# Shaping a minibinder against a Frankiaceae sigma factor

The target was an RNA polymerase sigma-24 subunit of the ECF subfamily from Frankiaceae, or possibly one domain of it. Sigma factors direct bacterial RNA polymerase to promoters.

Target sequence: MPASLAVPSFEALFREHHGAVLRFAQRRLGDDEAAWDVVSETFLAAWRHRQRHPATPDELRAWLYGIAGNVVRNQRRAGIRRLRLEARIVGSGLATDPTALTDEDIADETVRRDTAWQALERLSPDDREILQLAGWEGLDLHGLSVALEVSAATAKVRLHRARRRLETALAEAASTPTGAEAPASPIFQEGS

The site was a mostly helical surface mixing aromatic, aliphatic and charged side chains. The binder had 63 residues.

Starting binder: MKEKVEEFKEKAKKGEVTIRDFFELLAEIIESGDEELLDELVELFKEILRIYGRSGKLFKDEE

Predicted starting complex, target first:
Amino acid sequence: MPASLAVPSFEALFREHHGAVLRFAQRRLGDDEAAWDVVSETFLAAWRHRQRHPATPDELRAWLYGIAGNVVRNQRRAGIRRLRLEARIVGSGLATDPTALTDEDIADETVRRDTAWQALERLSPDDREILQLAGWEGLDLHGLSVALEVSAATAKVRLHRARRRLETALAEAASTPTGAEAPASPIFQEGS
Amino acid sequence: MKEKVEEFKEKAKKGEVTIRDFFELLAEIIESGDEELLDELVELFKEILRIYGRSGKLFKDEE
């Protein structure tokens, strides 16, 4: 049955979806080179498991997001991204780049984003992941079930719990004397 | 198979490869079971994507 697995169909999948995977990686990583590595690894993994791909376009995107999530987690655990980040910080002064800091003179928005990032970092990786998939990638419950390989009912329960925990973390950040205030985060919209 | 990877590398340096070219070669290497060539092809793909991603082009368009 080689025609059912023809290269042109998978090429069309790559052409249509690699941009979404790139943005997925860019939102989670601060390095464009690393984000393109995620794109490469995601589609290579998708090719290896192509006989398991979902039938509908919406499910295909969610499936790719699930794979990309695994790739991002593996890169962080393997330490390759950590080594690149450490080398860039030491060699470039990336954390103190005067041009980037000047462009980020909208400091109030940067502080609010940092407070939201701090609340997200206090969540478990699983809670953070489902909130990001729902809020940033816009997956509904079915898409979450595909990406996370769980039932829609399980995805609903996990999303609900993750949202409550984020609200608690944001409320605690708002009551802290740091003076930072978290705006409504786009990553905890309820999906249907 | 190694010759096909070297040919792909030479065409890629000239910007003369398509997405189809890559996935066709990938399918052949996966079927061969040669893990060293697979690793080599994966690293080449990452390099190509980093270069073309910065320029706004991924691969040569098919006719």
């Amino acid at each position: 049955m080689p025609a059912s697995l023809a290269v042109p169909s998978f090429e069309a999948l790559f052409r249509e979806h690699h941009g979404a995977v790139l943005r997925f990686a860019q939102r989670r990583l601060g390095d464009d080179e690393a984000a393109w590595d995620v794109v490469s690894e995601t589609f290579l993994a998708a090719w290896r498991h192509r006989q398991r791909h979902p039938a509908t376009p919406d499910e295909l995107r969610a499936w790719l997001y699930g794979i990309a999530g695994n790739v991002v987690r593996n890169q962080r655990r393997a330490g390759i991204r950590r080594l690149r980040l450490e080398a860039r910080i030491v060699g470039s002064g990336l954390a103190t780049d005067p041009t980037a800091l000047t462009d980020e003179d909208i400091a109030d928005e940067t502080v609010r984003r940092d407070t939201a990032w701090q609340a997200l970092e206090r969540l478990s990786p699983d809670d953070r992941e489902i909130l990001q998939l729902a809020g940033w990638e816009g997956l509904d419950l079915h898409g979450l079930s595909v990406a996370l390989e769980v039932s829609a009912a399980t995805a609903k329960v996990r999303l609900h719990r993750a949202r409550r925990r984020l609200e608690t973390a944001l409320a605690e950040a708002a009551s802290t004397p740091t003076g930072a205030e978290a705006p409504a985060s786009p990553i905890f919209q309820e999906g249907s | 198979m190694k010759e096909k990877v070297e040919e792909f590398k030479e065409k890629a340096k000239k910007g003369e490869v398509t997405i189809r070219d890559f996935f066709e070669l990938l399918a052949e290497i996966i079927e061969s079971g040669d893990e060293e060539l697979l690793d080599e092809l994966v690293e080449l793909f990452k390099e190509i994507l980093r270069i073309y991603g910065r320029s706004g082009k991924l691969f040569k368009d098919e006719e």

All structures and outcomes here were computed, so every change in binding is a prediction rather than a measurement. Each variant was made from the best design so far, called the parent, and compared with it.

## The binder's second helix and tail

The first variant combined Ile19Ala in helix 2 with Leu58Ile in the tail loop, and was predicted to be harmless, with no gain either. Neither it nor the starting design had a reliable placement on the target, so there were no contacts to compare. The parent stayed.

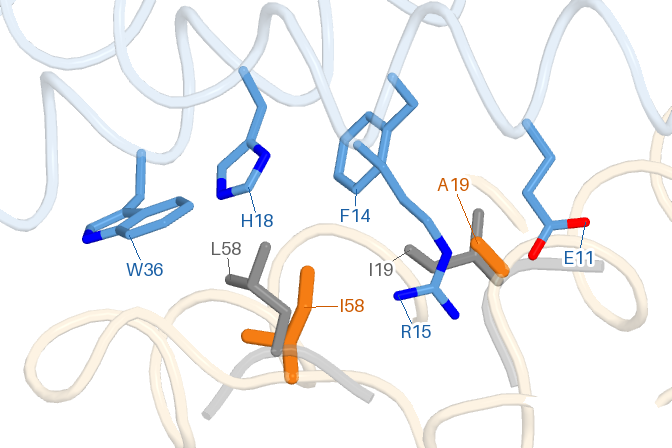
Ile19Ala and Leu58Ile near target Glu11, Phe14, Arg15, His18 and Trp36, with old side chains in gray, new ones in orange and target residues in blue. These views use one predicted model apiece and draw its polar contacts as dashes; only those that persist from model to model count as bonds in the text.

Ile30Asn with Glu62Phe was expected to enhance affinity. The binder now settled into a defined position, with Phe62 against target Phe14 and His18, and Asn30 just grazing target Arg50. Trading a charge for a ring beside two other rings plausibly helped, though the two substitutions cannot be separated. This variant became the parent.

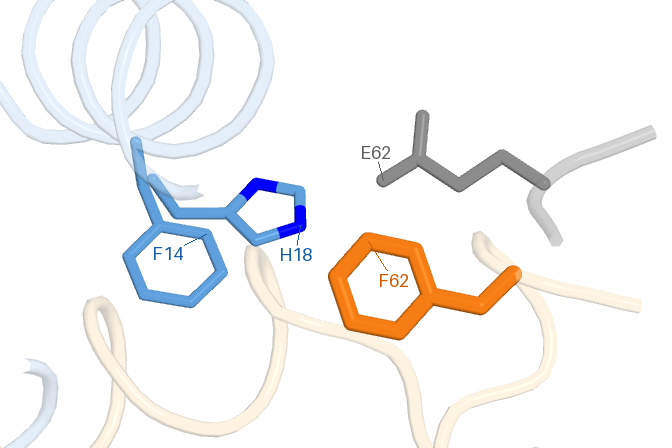
Glu62Phe beside target Phe14 and His18, with the old binder overlaid on the new pose.

Glu24Asp with Gly53Thr was predicted to diminish binding. In the parent, Glu24 rested on target Val7, while Gly53, in helix 3, lay at the edge of target Trp36. The variant had no dependable binding position. A shorter acid may have lost its reach, or branched threonine may have suited the helix poorly.

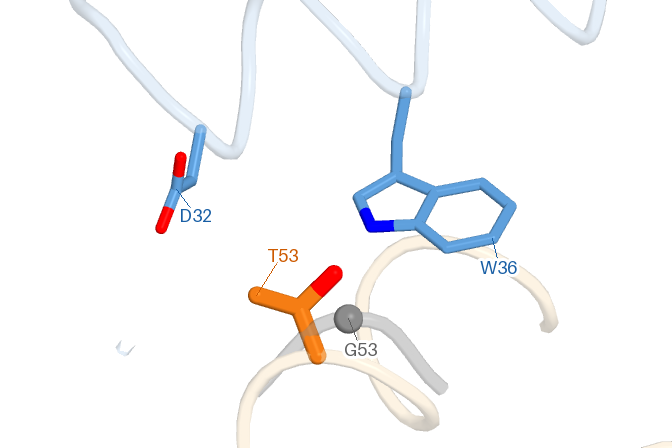
Gly53Thr near target Asp32 and Trp36.

Arg20Gln and Phe23Tyr together were predicted to leave binding about unchanged, and were not kept. Gln20 lay against target Glu11 as the arginine had, and Tyr23 preserved the ring's contacts with target Phe10 and Trp47. Binder Ala27 lost contact with Trp47, but this arrangement appeared to tolerate both the missing charge and the added hydroxyl.

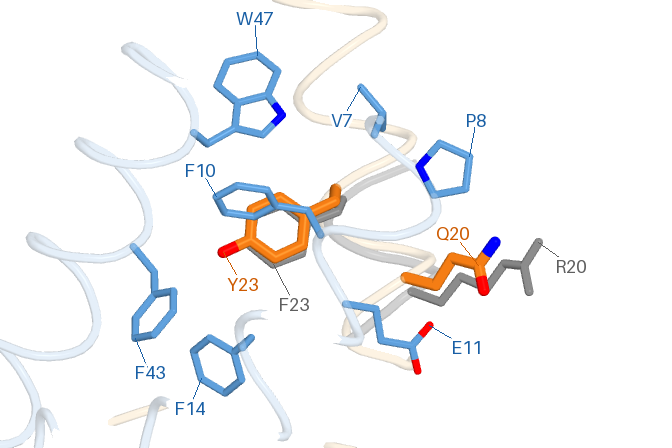
Phe23Tyr and Arg20Gln with target residues including Phe10, Glu11 and Trp47.

## Helix 3 and the neighboring tail

A variant carrying Leu49Met and Gly53Val was predicted to bind more weakly. Leu49 had nestled against target Phe14, Trp36 and Ser40, whereas methionine kept only the two rings. Val53 made fuller contact with Trp36 than glycine had, but binder Lys46 came away from Ser40. The added bulk may have eased the helix off that part of the surface.

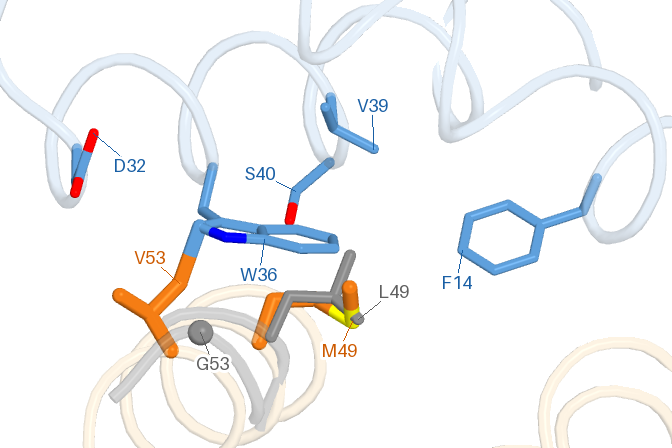
Leu49Met and Gly53Val with target residues including Phe14, Trp36 and Ser40.

Lys46Glu, made alone, was predicted to be very harmful. The lysine had lain along target Ser40 and Glu41 and formed a salt bridge with the latter. With glutamate there, the binder could no longer be placed with confidence, probably because attraction to Glu41 had become repulsion.

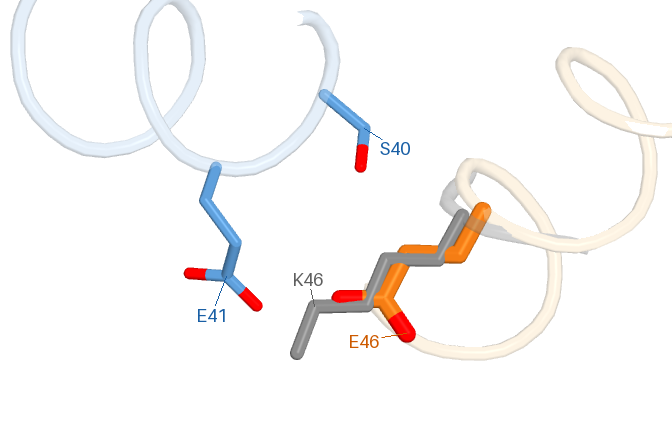
Lys46Glu beside target Ser40 and Glu41.

Leu49Glu with Phe62Met was expected to reduce affinity sharply, and no convincing complex emerged. Both original side chains had touched target Phe14, with Leu49 also meeting Trp36 and Ser40, and Phe62 meeting His18. Burying a carboxylate among aromatic rings is costly, which makes Glu49 a likely culprit, although Met62 may have contributed.

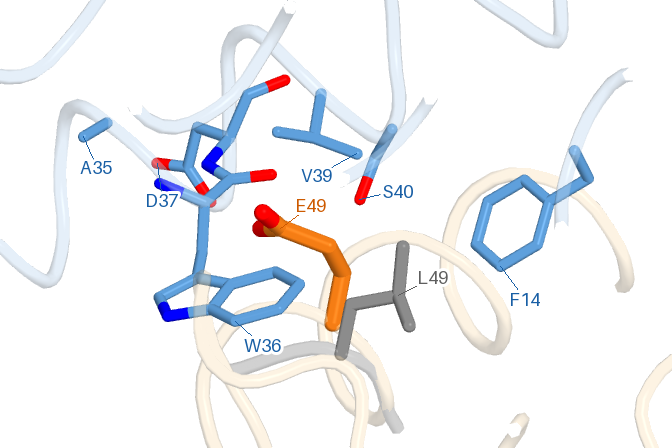
Leu49Glu near target Phe14, Trp36 and Ser40, with the variant overlaid on the parent's pose.

On its own, Phe62His was predicted to diminish binding. Histidine gave up the contacts with target Phe14 and His18 and only brushed Glu11. Binder Tyr52 picked up His18, while binder Phe45 lost Phe14. The more polar ring apparently held this parent less well against the aromatic patch.

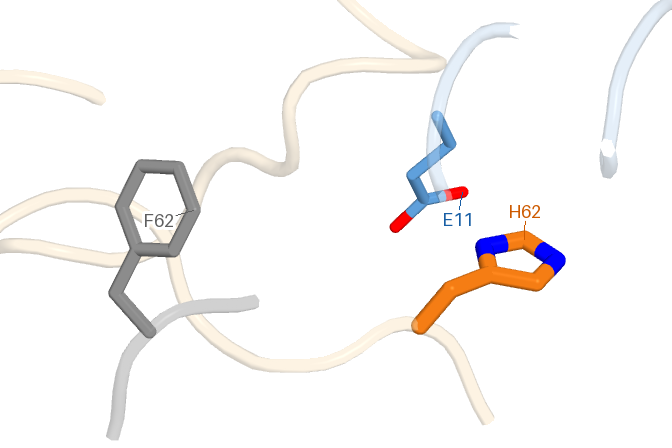
Phe62His near target Glu11, with the old binder overlaid on the new pose.

Pairing Leu49Phe with Arg50Gln was predicted to be harmful, and left the binder's placement uncertain. Binder Arg50 had formed salt bridges with target Glu33 and Asp37, which neutral glutamine cannot do. Phenylalanine may also have been too large for the leucine's space beside target Phe14 and Trp36.

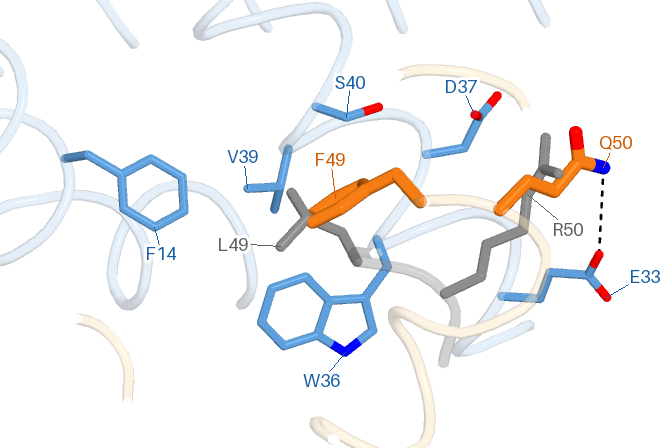
Leu49Phe and Arg50Gln with target residues including Phe14, Glu33, Trp36 and Asp37.

## Helix 2 at target Val7

Glu24Lys was expected to reduce affinity. Where glutamate had packed against target Val7, lysine made only glancing contact. Valine is uncharged, so any effect of reversing the charge would have been indirect.

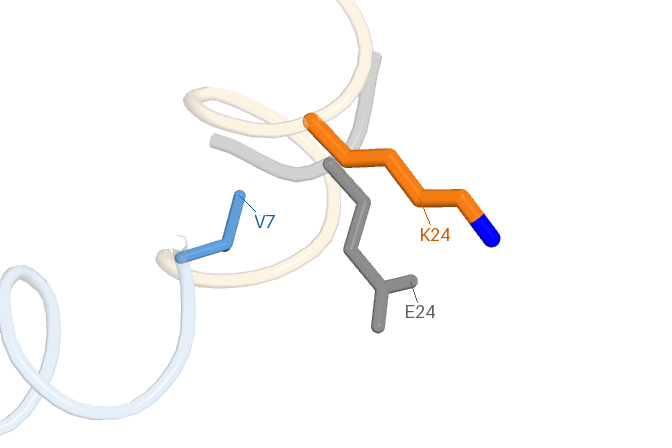
Glu24Lys beside target Val7.

The Glu24Phe variant was also predicted to bind more weakly. Its ring still lay against target Val7, a seemingly good hydrophobic match, so the contacts do not explain the result. Glutamate remained at this position.

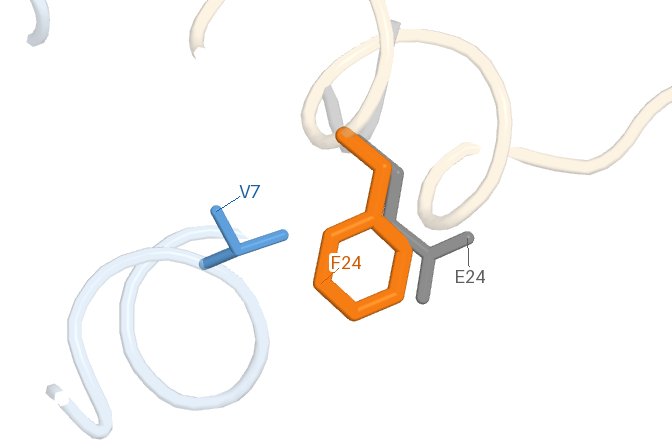
Glu24Phe beside target Val7.

## The middle of the interface

Lys46Phe was predicted to boost binding. The salt bridge to target Glu41 disappeared, but the ring packed among target Phe10, Phe14, Ser40, Phe43 and Leu44, with a backbone hydrogen bond to Ser40. Filling this largely hydrophobic pocket apparently outweighed the lost charge pair.

The binder shifted as well. Its Phe23 left target Trp47 and gained Glu11 and Phe14, its Leu26 moved from Trp47 to Val7, and its Ile19 let go of Glu11. This variant became the parent.

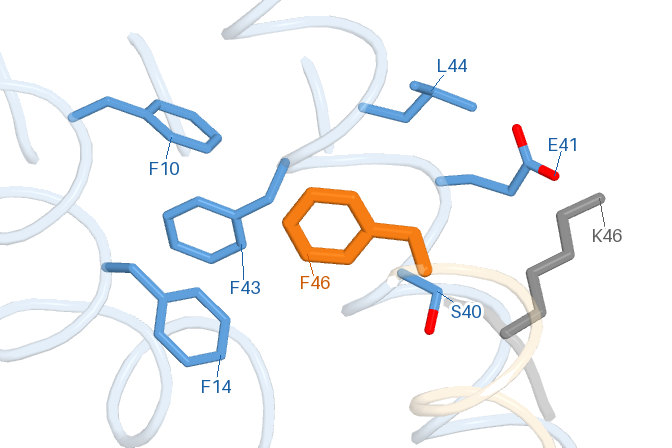
Lys46Phe among target Phe10, Phe14, Ser40, Glu41, Phe43 and Leu44.

Asp39Glu with Phe46His was predicted to diminish binding greatly. Asp39 had hydrogen-bonded to target Trp47, whereas the longer glutamate found no lasting partner. His46 left the hydrophobic pocket and hydrogen-bonded to target Ser40 and Glu41. The binder shifted again, its Phe23 returning to Trp47 and its Leu26 losing Val7. The new polar contacts seemed a poor exchange for the buried ring and the Trp47 bond.

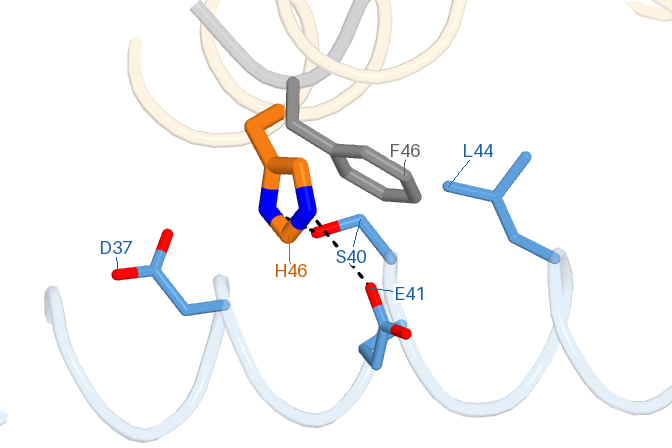
Phe46His near target Asp37, Ser40, Glu41 and Leu44, with the old binder overlaid on the new pose.

For Phe23Tyr with Leu49Gly, the expected reduction in affinity was large, and no reliable placement remained. Phe23 had covered target Phe10, Glu11 and Phe14, and Leu49 had covered Phe14 and Trp36. Glycine removes that packing and tends to destabilize helices, making it the likelier cause. Still, the earlier tolerance of Tyr23 came in a different binding position and might not have carried over.

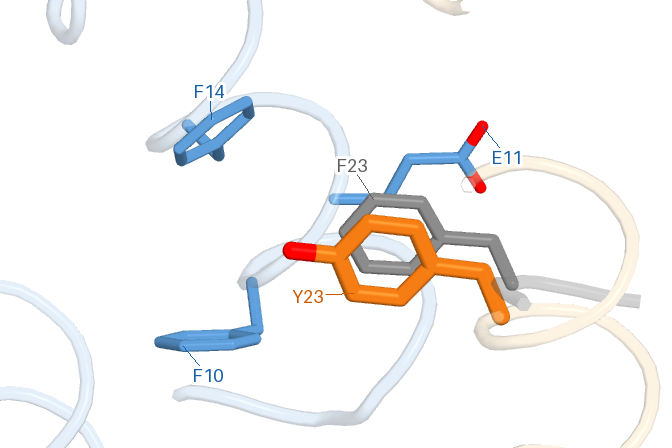
Phe23Tyr beside target Phe10, Glu11 and Phe14.

## The two ends of the interface

Leu38Met with Phe62Gln was predicted to be helpful, and became the parent. Met38, in helix 3, lay against target Trp47 as leucine had, and binder Leu26 regained its contact with that ring. Phe62 had packed against target Phe14, Arg15 and His18, with a backbone hydrogen bond to Arg15, yet Gln62 merely skimmed Arg15.

Better packing around Trp47 may have compensated, and the tail's ring may have mattered less once Phe46 was present. Neither substitution was tested alone.

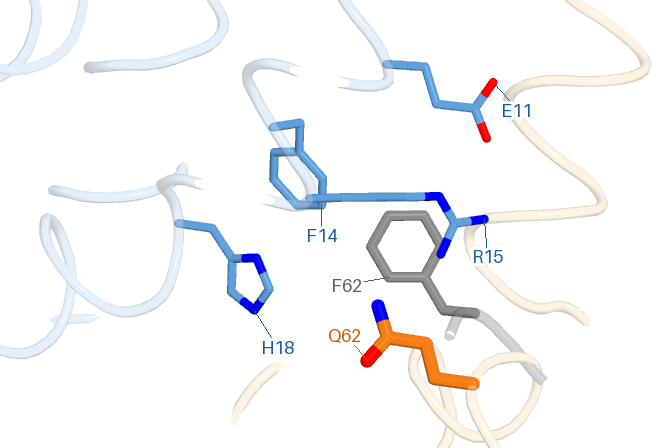
Phe62Gln near target Glu11, Phe14, Arg15 and His18.

Phe59Leu with Gln62Phe was predicted to bind far more weakly. Phe59 had spanned target Phe14, His18 and Trp36, but leucine reached only Trp36. The restored Phe62 traded glutamine's light touch on target Arg15 for packing on His18, while binder Arg54 lost Trp36. A ring at position 62 apparently could not stand in for the one at 59.

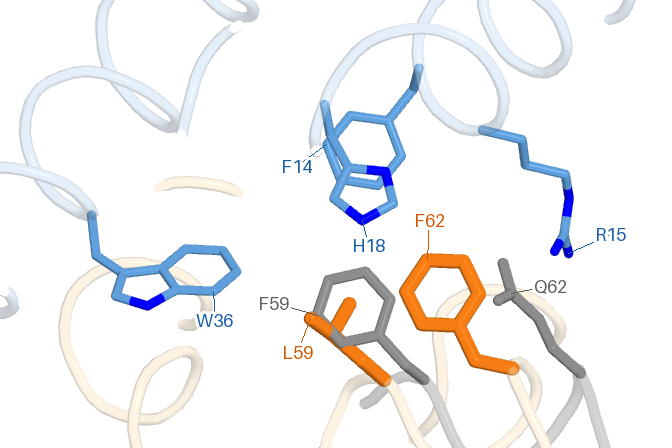
Phe59Leu and Gln62Phe with target Phe14, Arg15, His18 and Trp36.

Phe59Leu with Glu63Gln was expected to reduce affinity. Leu59 again touched only target Trp36, and binder Arg54 lost target Asp32. Position 63 had no persistent target contact with either side chain, which suggests that the smaller residue at 59 was mainly responsible.

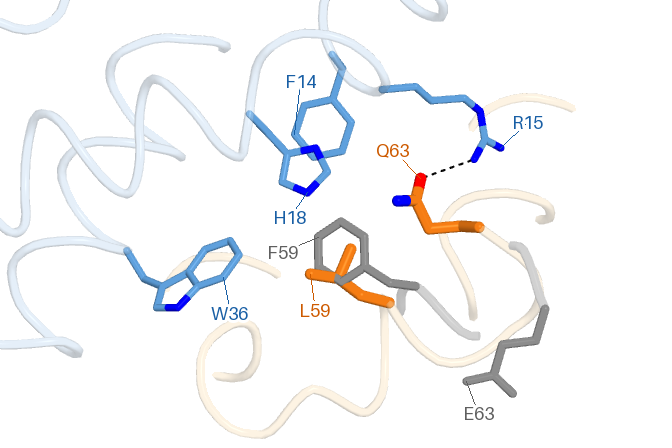
Phe59Leu and Glu63Gln with target Phe14, Arg15, His18 and Trp36.

## The assembled interface

The best design overall was the Leu38Met and Phe62Gln variant, which also inherited Ile30Asn and Lys46Phe. It had a confidently modelled interface and was predicted to bind far more tightly than the starting design.

Final binder: MKEKVEEFKEKAKKGEVTIRDFFELLAEINESGDEELMDELVELFFEILRIYGRSGKLFKDQE

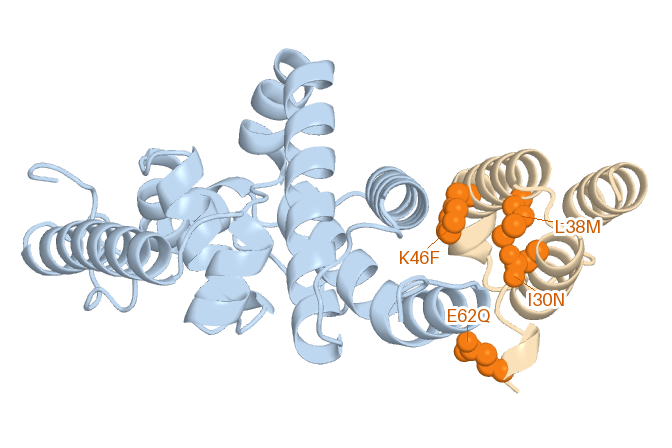
The final complex, with the target in pale blue, the binder in pale orange and side chains that differ from the start as orange spheres.

## What this target wants from a binder

The predictions favor a hydrophobic center gathered around target Phe14. The clearest preference, supported by a single substitution, is for phenylalanine at binder position 46, in the pocket lined by target Phe10, Phe14, Phe43 and Leu44. Around it they favor an aromatic ring at 23, leucine at 49, and phenylalanine at 59 to span target Phe14, His18 and Trp36, though that evidence came from paired substitutions. Binder Leu26, Met38 and Val42 supply nonpolar cover for target Trp47.

At the rim, the model favors complementary polar groups. Binder Arg50 paired with target Asp37, and binder Glu35, Glu43 and Asp61 paired with target Arg50, Arg48 and Arg15, respectively, although those acids were never varied. Binder Asp39 hydrogen-bonded to target Trp47.

The predictions argue against an acid or histidine at binder position 46, a smaller side chain at 59, and replacing Leu49 or Glu24 with any of the residues tried. Position 62 depended on its context, and in the final design it needed no aromatic ring.